# Tuning a minibinder against a Sphingobacteriaceae DUF695 protein

Target, a DUF695 domain-containing protein: MFARLFQFYREKSWLNWFLSVPLDYKNMKWISTNVVYDEFPLYLRRPDYQDVWNYKIRFTQRLNISHHLDKVKQNGLPESDYNLSLSDFDSDLCNLFDDHSEGIIFLIETYGGERNYWYYISEQTDYLNKIERIRQEFPNNAIESDLNDDTNWGFIKSYPFEIYNK

Starting binder, 63 residues: MFEAKSGNTTFRLIPKGDGKYQFIIQDDLDPSDKIVKNLKKEDEDLKLVLEKFKSGNYNYIEE

Predicted structure:
Amino acid sequence: MFARLFQFYREKSWLNWFLSVPLDYKNMKWISTNVVYDEFPLYLRRPDYQDVWNYKIRFTQRLNISHHLDKVKQNGLPESDYNLSLSDFDSDLCNLFDDHSEGIIFLIETYGGERNYWYYISEQTDYLNKIERIRQEFPNNAIESDLNDDTNWGFIKSYPFEIYNK
Amino acid sequence: MFEAKSGNTTFRLIPKGDGKYQFIIQDDLDPSDKIVKNLKKEDEDLKLVLEKFKSGNYNYIEE
Repeated sequence: MFARLFQFYREKSWLNWFLSVPLDYKNMKWISTNVVYDEFPLYLRRPDYQDVWNYKIRFTQRLNISHHLDKVKQNGLPESDYNLSLSDFDSDLCNLFDDHSEGIIFLIETYGGERNYWYYISEQTDYLNKIERIRQEFPNNAIESDLNDDTNWGFIKSYPFEIYNK
Repeated sequence: MFEAKSGNTTFRLIPKGDGKYQFIIQDDLDPSDKIVKNLKKEDEDLKLVLEKFKSGNYNYIEE
């Protein structure tokens, strides 16, 4: 059963909530795309890098951080009130490597009750310490991580939807 | 109109004329699912909304 839009107002003033959320900075533009994968919606969000391939030589390790979505619709996308509540958490994950010296975020997938944050990092990047800080800050948001060598960036090259190559 | 984002959520402030404004909170994953607030020029709520937009990154869009 979908909760009414106004349930958010019973627990929190809409104004107080808006004043508290972190607004995205204009220095990085993001692209979002809705596609259909295996008959269900897949929502893709990614930075609009002019040439993401410039990072390939430095960042050979592909990091996934998977977030289990607690409140999802029948189509696997999060309920709107719950999605709004994730703003700070999402912002911290998007900015995990904010100076691009240790890594970059390149894709976020929302599908099937999960949100997957995809990064490329170097072998020397201390990603475990950053993940532990996320767990301490957001103890109710269950995440798992997985690291794989992807020196050739095969994940992007073989992605079944158009990303980074128009 | 003013537009700003926080991740998967879009915030818009639309002037409607005659000192009236419409503030919209939209879920980017379900654009039909939005919260609409009607505000007036003298409303303290509108002043605070404008201050928030000006403190962050926003796009001013004619139309």

The site centers on a hydrophobic stretch of target helix carrying W14, L15, W17, F18 and L19. The target loop that follows, V21 to K26, offers backbone groups for hydrogen bonding and the nonpolar side chain of L23. A neighboring target patch mixes Y43, L77, P78 and L84 with polar R45, K73, S80, N83 and T110. The binder meets this surface with four strands, a helix and their loops.

All structures and outcomes here are computed predictions, not experimental measurements. Each trial mutates the best design so far, called the template, and is compared with it.

## 1. F23D

Binder F23, on strand 3, rests against target W14 and F18. Variant F23D is predicted to be affinity-lowering. It yields no reliable binding pose, but a likely explanation is that aspartate removes aromatic packing and puts a charge where water can hardly solvate it. The template keeps F23.

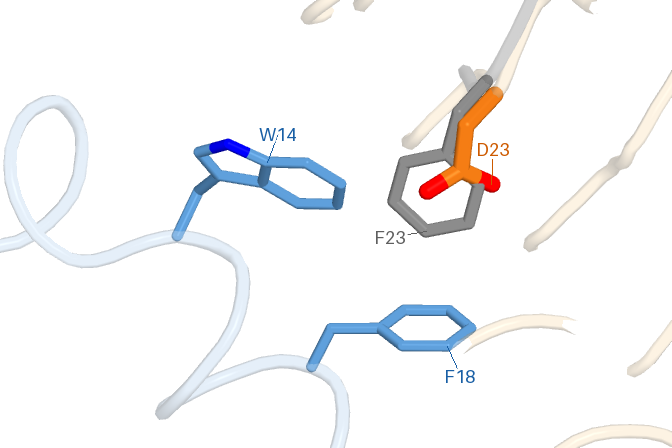
F23D is shown with the old side chain in gray, the new one in orange, and target W14 and F18 in blue. In every panel, a dashed line is a polar contact in that particular model; only those that persist from model to model count as bonds in the text.

## 2. L29M

Binder L29 reaches from a loop to target Y43, L77, P78 and T110. With L29M, predicted affinity stays about where it was. Methionine trades target L77 for N83, while binder D33 gains a salt bridge to target K73 and binder D27 loses its hydrogen bond to target N83. This patch seems to accept another nonpolar chain of similar size. The template is unchanged.

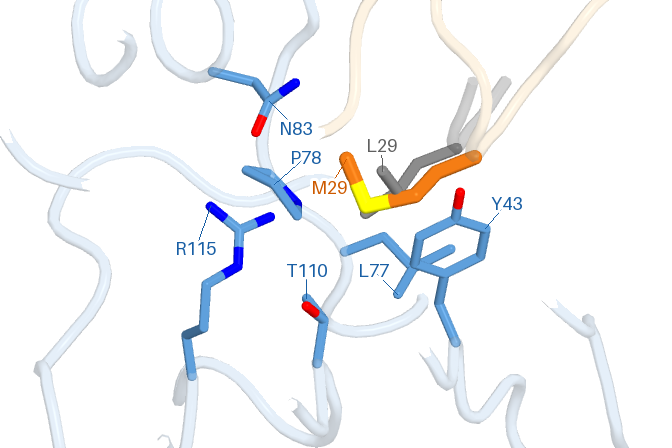
L29M is shown among target Y43, L77, P78, N83 and T110.

## 3. L39I

On strand 4, binder L39 touches target W14. L39I is likely a setback. The variant cannot be placed with confidence, so contacts offer no explanation. Isoleucine branches closer to the backbone than leucine, which may spoil the fit against the tryptophan. Leucine stays.

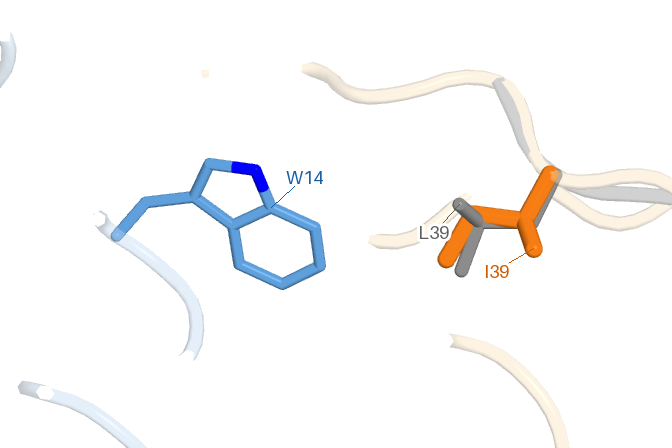
L39I is overlaid on the template's pose beside target W14.

## 4. D28N/Y58F

Binder loop residues D28 and Y58 only graze target Y43 and K26, respectively. The modelled grip of the D28N/Y58F variant loosens, and its position on the target is uncertain. The lost charge, the lost hydroxyl or both could be responsible. Neither mutation is kept.

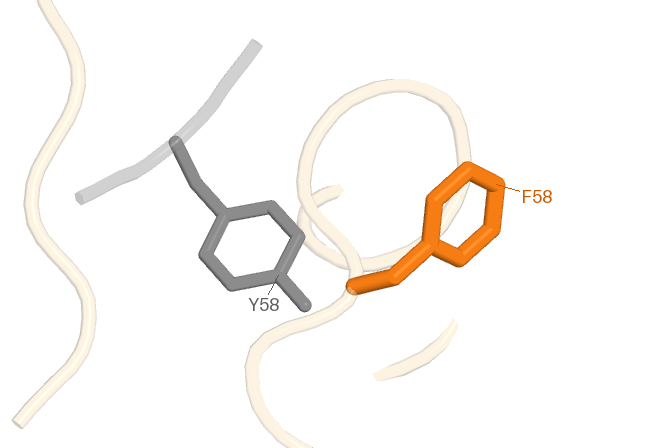
Y58F is overlaid on the template's pose, with no target residue near enough to draw.

## 5. L29E

This mutation puts a carboxylate where binder L29 meets target Y43, L77, P78 and T110. According to the structural model, L29E decreases binding. No dependable pose emerges. Since methionine is tolerated, the trouble is plausibly the cost of pushing a charge into a largely nonpolar patch. The template retains L29.

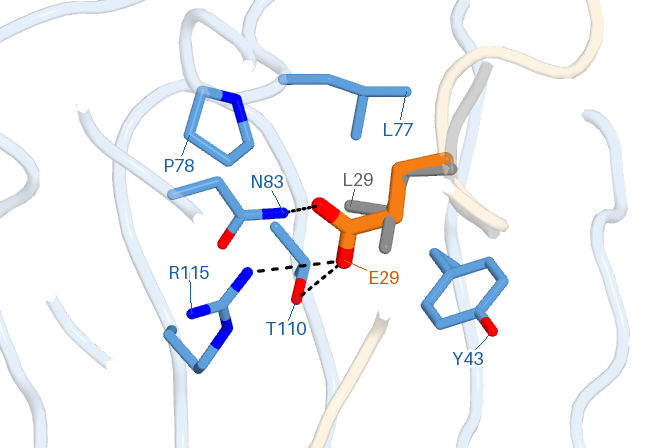
L29E is shown with target Y43, L77, P78 and T110.

## 6. N57G

Binder N57, in the loop after the helix, lies against target Y25 and hydrogen-bonds to its backbone. When N57G is introduced, the predicted complex is tighter. Glycine makes no lasting target contact, but neighboring binder Y58 now settles on target L23. Glycine allows backbone angles that other residues resist, so it may let the loop adopt a shape worth more than the lost bond. N57G joins the template.

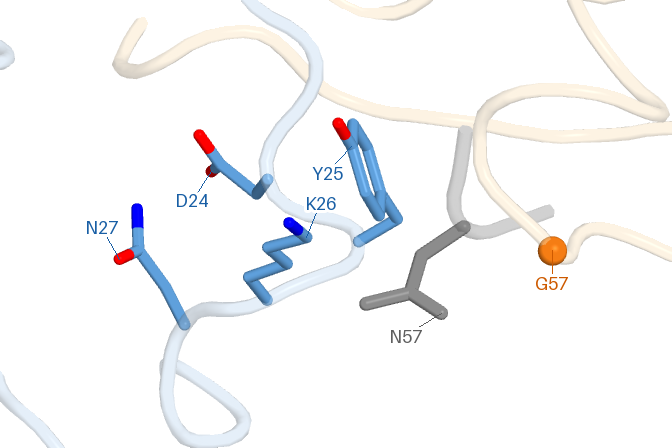
N57G is shown beside target D24, Y25, K26 and N27.

## 7. S6N

Binder S6, on strand 1, hydrogen-bonds to the backbone of target P22. Variant S6N is computed to be affinity-lowering. Asparagine keeps that bond, adds one to target S87 and touches target V21, while binder I25 loses contact with target W17. Perhaps the longer side chain shifts the sheet, buying a polar contact at the expense of hydrophobic packing. Serine stays.

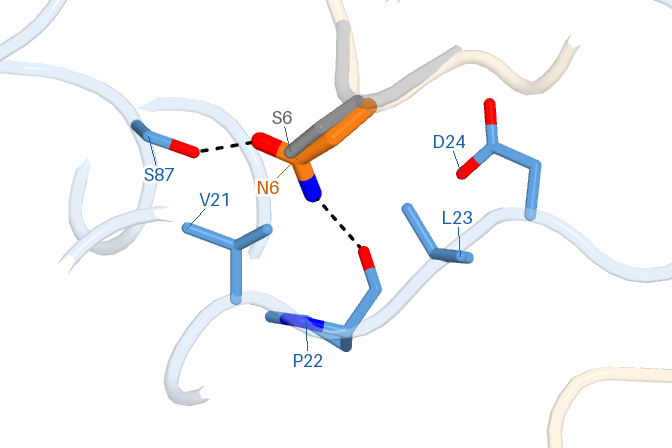
S6N is shown with target V21, P22, L23, D24 and S87.

## 8. F11M/G56R

Binder F11, on strand 2, sits among target W17, F18, V21 and L23, while binder G56, at the helix's end, has no persistent target contact. With F11M/G56R, affinity is expected to increase.

M11 keeps those partners except V21, and R56 lies along target L23 and hydrogen-bonds to its backbone. Binder K5, T9 and I25 gain packing against target D24, W17 and W14, respectively, while binder L48 leaves target L15. Flexible methionine may let the sheet settle, and arginine may secure the target loop, but their effects cannot be separated. Both enter the template.

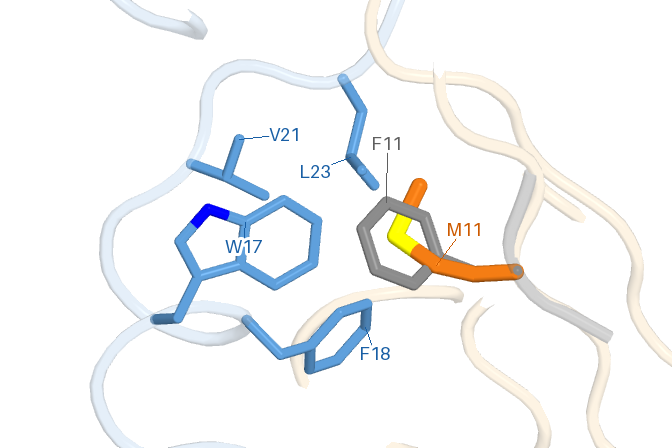
F11M is shown among target W17, F18, V21 and L23.

## 9. G7Q

Binder G7, in a loop, hydrogen-bonds through its backbone to target D24. G7Q is likely a large setback, and the prediction settles on no clear pose. The turn may need glycine's backbone freedom, or there may be no room for a side chain. G7 remains.

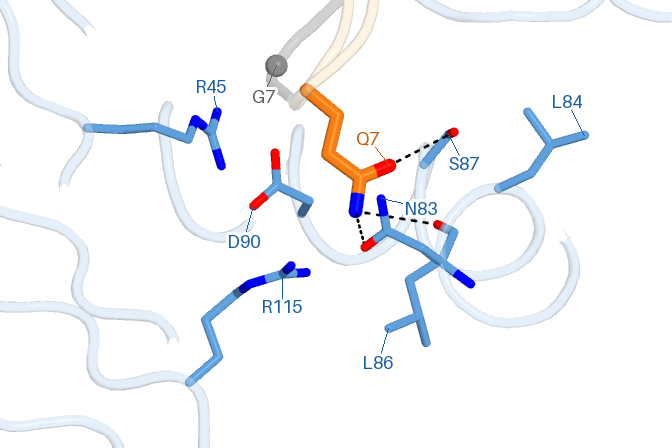
G7Q is shown near target R45, N83, L84, S87 and D90.

## 10. F23W/N59F

Binder F23 contacts target W14 and F18, while binder loop residue N59 just brushes target K26. The predicted grip of the F23W/N59F variant loosens sharply. With no trustworthy pose, the cause is open: tryptophan could crowd the aromatic cluster, or phenylalanine could disturb the binder loop. Both are dropped.

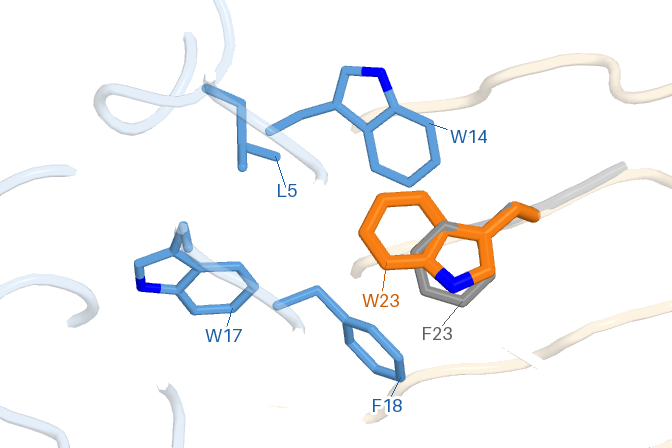
F23W is shown with target L5, W14, W17 and F18.

## 11. T9L/D33E

Binder T9, on strand 2, touches target W17 and L84. Binder D33, on strand 4, contacts and hydrogen-bonds to target S80. According to the structural model, T9L/D33E decreases binding.

L9 keeps both partners, whereas E33 touches S80 without the hydrogen bond. Binder K52, F53 and R56 gain contacts along the target loop, but binder S6 and I25 lose packing on target V21 and W14, and binder G7 loses its bond to target D24. Either glutamate's extra length or leucine's shape might shift the binder. The template is unchanged.

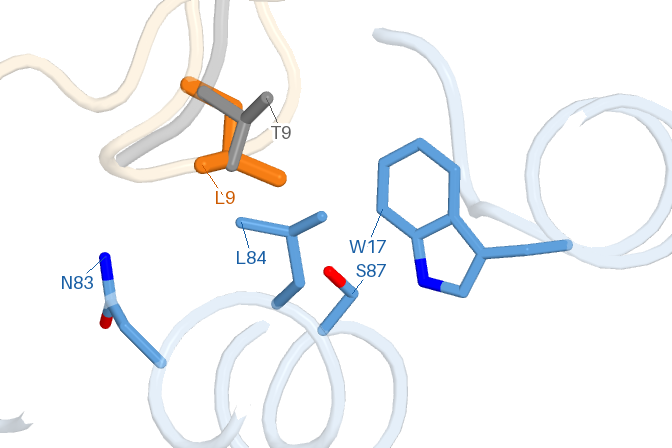
T9L is shown with target W17, N83, L84 and S87.

## 12. L29Y/Y58E

Binder L29 occupies the patch around target Y43. Binder Y58 now rests on target L23 and K26 and hydrogen-bonds to the backbone of target D24. When L29Y/Y58E is introduced, the modelled complex is far weaker, with no well-defined arrangement. Tyrosine may be too bulky at position 29, and glutamate at 58 removes a ring while bringing negative charge near target D24. Either could account for the result, and neither is kept.

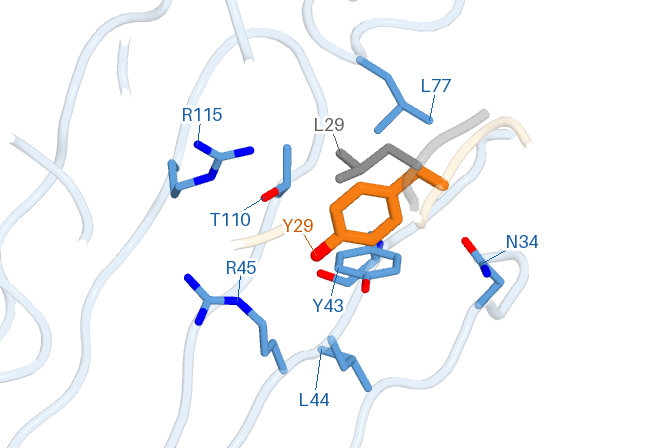
L29Y is overlaid on the template's pose near target Y43, R45, L77, T110 and R115.

## 13. K52I

From the helix, binder K52 lies across target F18, L19 and L23 and hydrogen-bonds to the backbone of target F18, L19 and V21. Variant K52I is predicted to be strongly affinity-lowering. Isoleucine still touches target F18 and L19 but loses L23 and all those hydrogen bonds, although binder S6 picks up contact with target L23. Lysine's amino group probably caps exposed carbonyls at the end of the target helix, something a hydrocarbon cannot do. K52 stays.

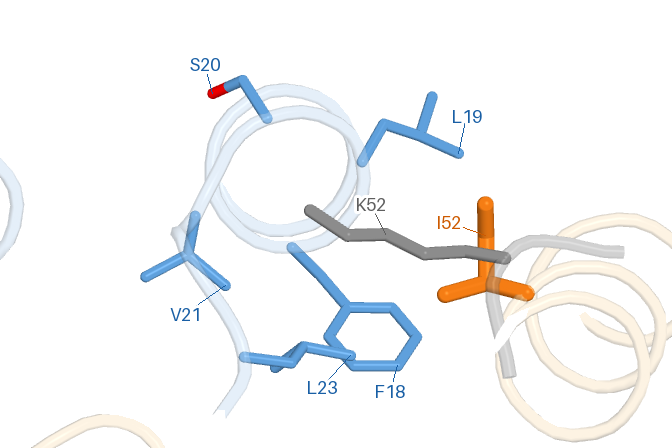
K52I is shown beside target F18, L19, S20, V21 and L23.

## 14. L48V

Binder L48, also on the helix, leans on target L19. With L48V, affinity is expected to decrease. Valine touches both target L15 and L19, and binder F53 gains target L23, so the contacts do not explain the decline. Valine's lower preference for helices is one possibility. The template keeps leucine.

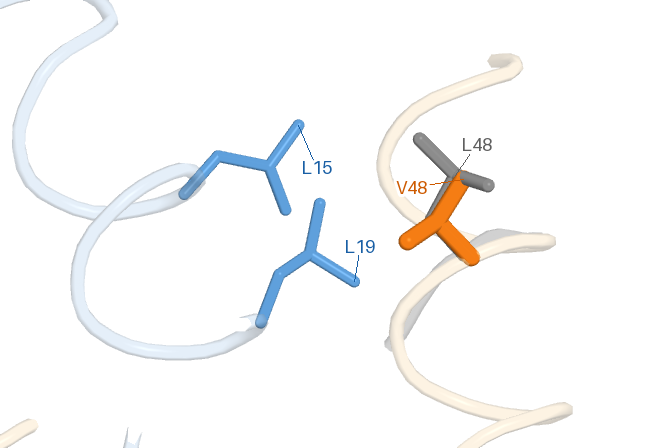
L48V is shown with target L15 and L19.

## 15. K5L/F53K

Binder K5, on strand 1, touches target D24 and shares a backbone-to-backbone hydrogen bond with it. Binder F53, on the helix, meets target F18. K5L/F53K is likely a major setback. The variant has no convincing pose. Leucine could in principle keep the backbone bond, so a new charge beside target F18 is a natural suspect, though this pair cannot establish that. Neither is carried forward.

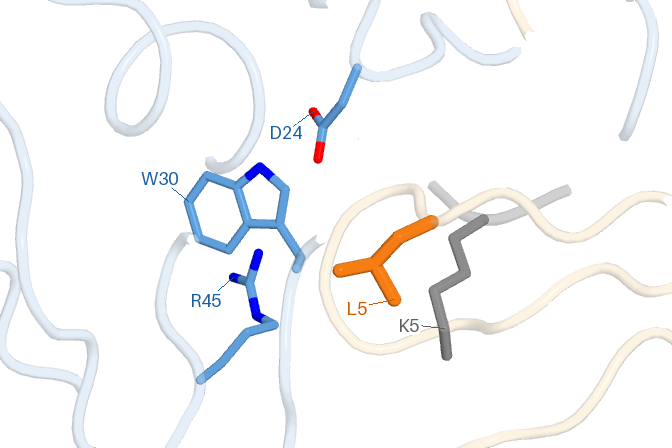
K5L is shown with target D24, W30 and R45.

## 16. T9I

Binder T9 presents a partly polar side chain to target W17 and L84. The computed grip of the T9I variant tightens. Isoleucine keeps both partners. Binder N8 switches its hydrogen bond from target R45 to N83 and gains contact with target Y43, while binder K5 and S6 lose packing on target D24 and V21.

Isoleucine preserves threonine's strand-friendly branching and replaces its hydroxyl with hydrocarbon, which probably suits these neighbors. Leucine lacks that branching, but it appears only alongside D33E, so the comparison is inconclusive. T9I joins the template.

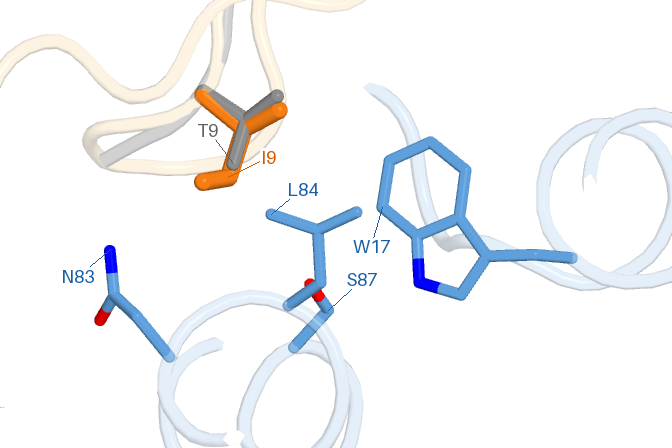
T9I is shown with target W17, N83, L84 and S87.

## The resulting design

The best design carries T9I/F11M/G56R/N57G. It is predicted to bind far better than the starting design, and its interface is modelled with confidence.

Final sequence: MFEAKSGNITMRLIPKGDGKYQFIIQDDLDPSDKIVKNLKKEDEDLKLVLEKFKSRGYNYIEE

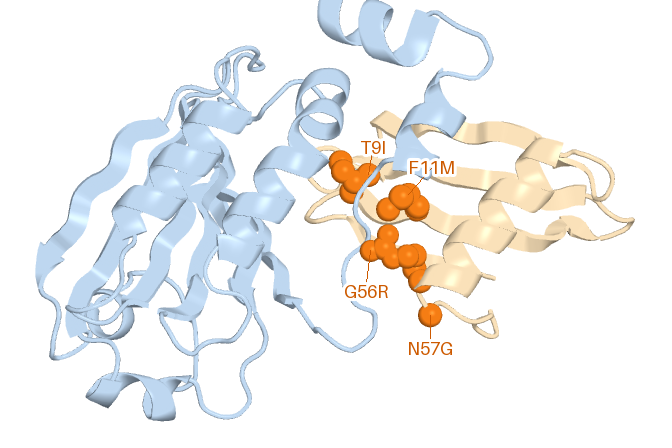
The whole final complex shows the target in pale blue and the binder in pale orange, with side chains that differ from the start as orange spheres.

## What this target wants from a binder

The predictions favor a closely fitted nonpolar surface over target W14, W17, F18 and L19, supplied by binder I9, M11, F23, I25, L39, L48, V49 and F53. Shape appears to matter as well as hydrophobicity: isoleucine improves on threonine at position 9, yet even the mild swaps L39I and L48V are disfavored.

At the end of the target helix and along its loop, they favor hydrogen bonds to the backbone, made by binder K5, S6, G7, K52 and Y58. Keep lysine at binder position 52, small residues at 6 and 7, and glycine at 57 beside the tyrosine. Binder R56 adds packing on target L23, though its benefit is seen only together with M11.

At the patch around target Y43, they favor leucine or methionine at binder position 29. Nearby, binder D27 and D33 hydrogen-bond to target S80, and binder D30 pairs with target K73.

On the binder, the predictions argue against negative charge at 23 or 29, larger amide side chains at 6 or 7, and giving up the hydrogen bonds of K52 for packing alone.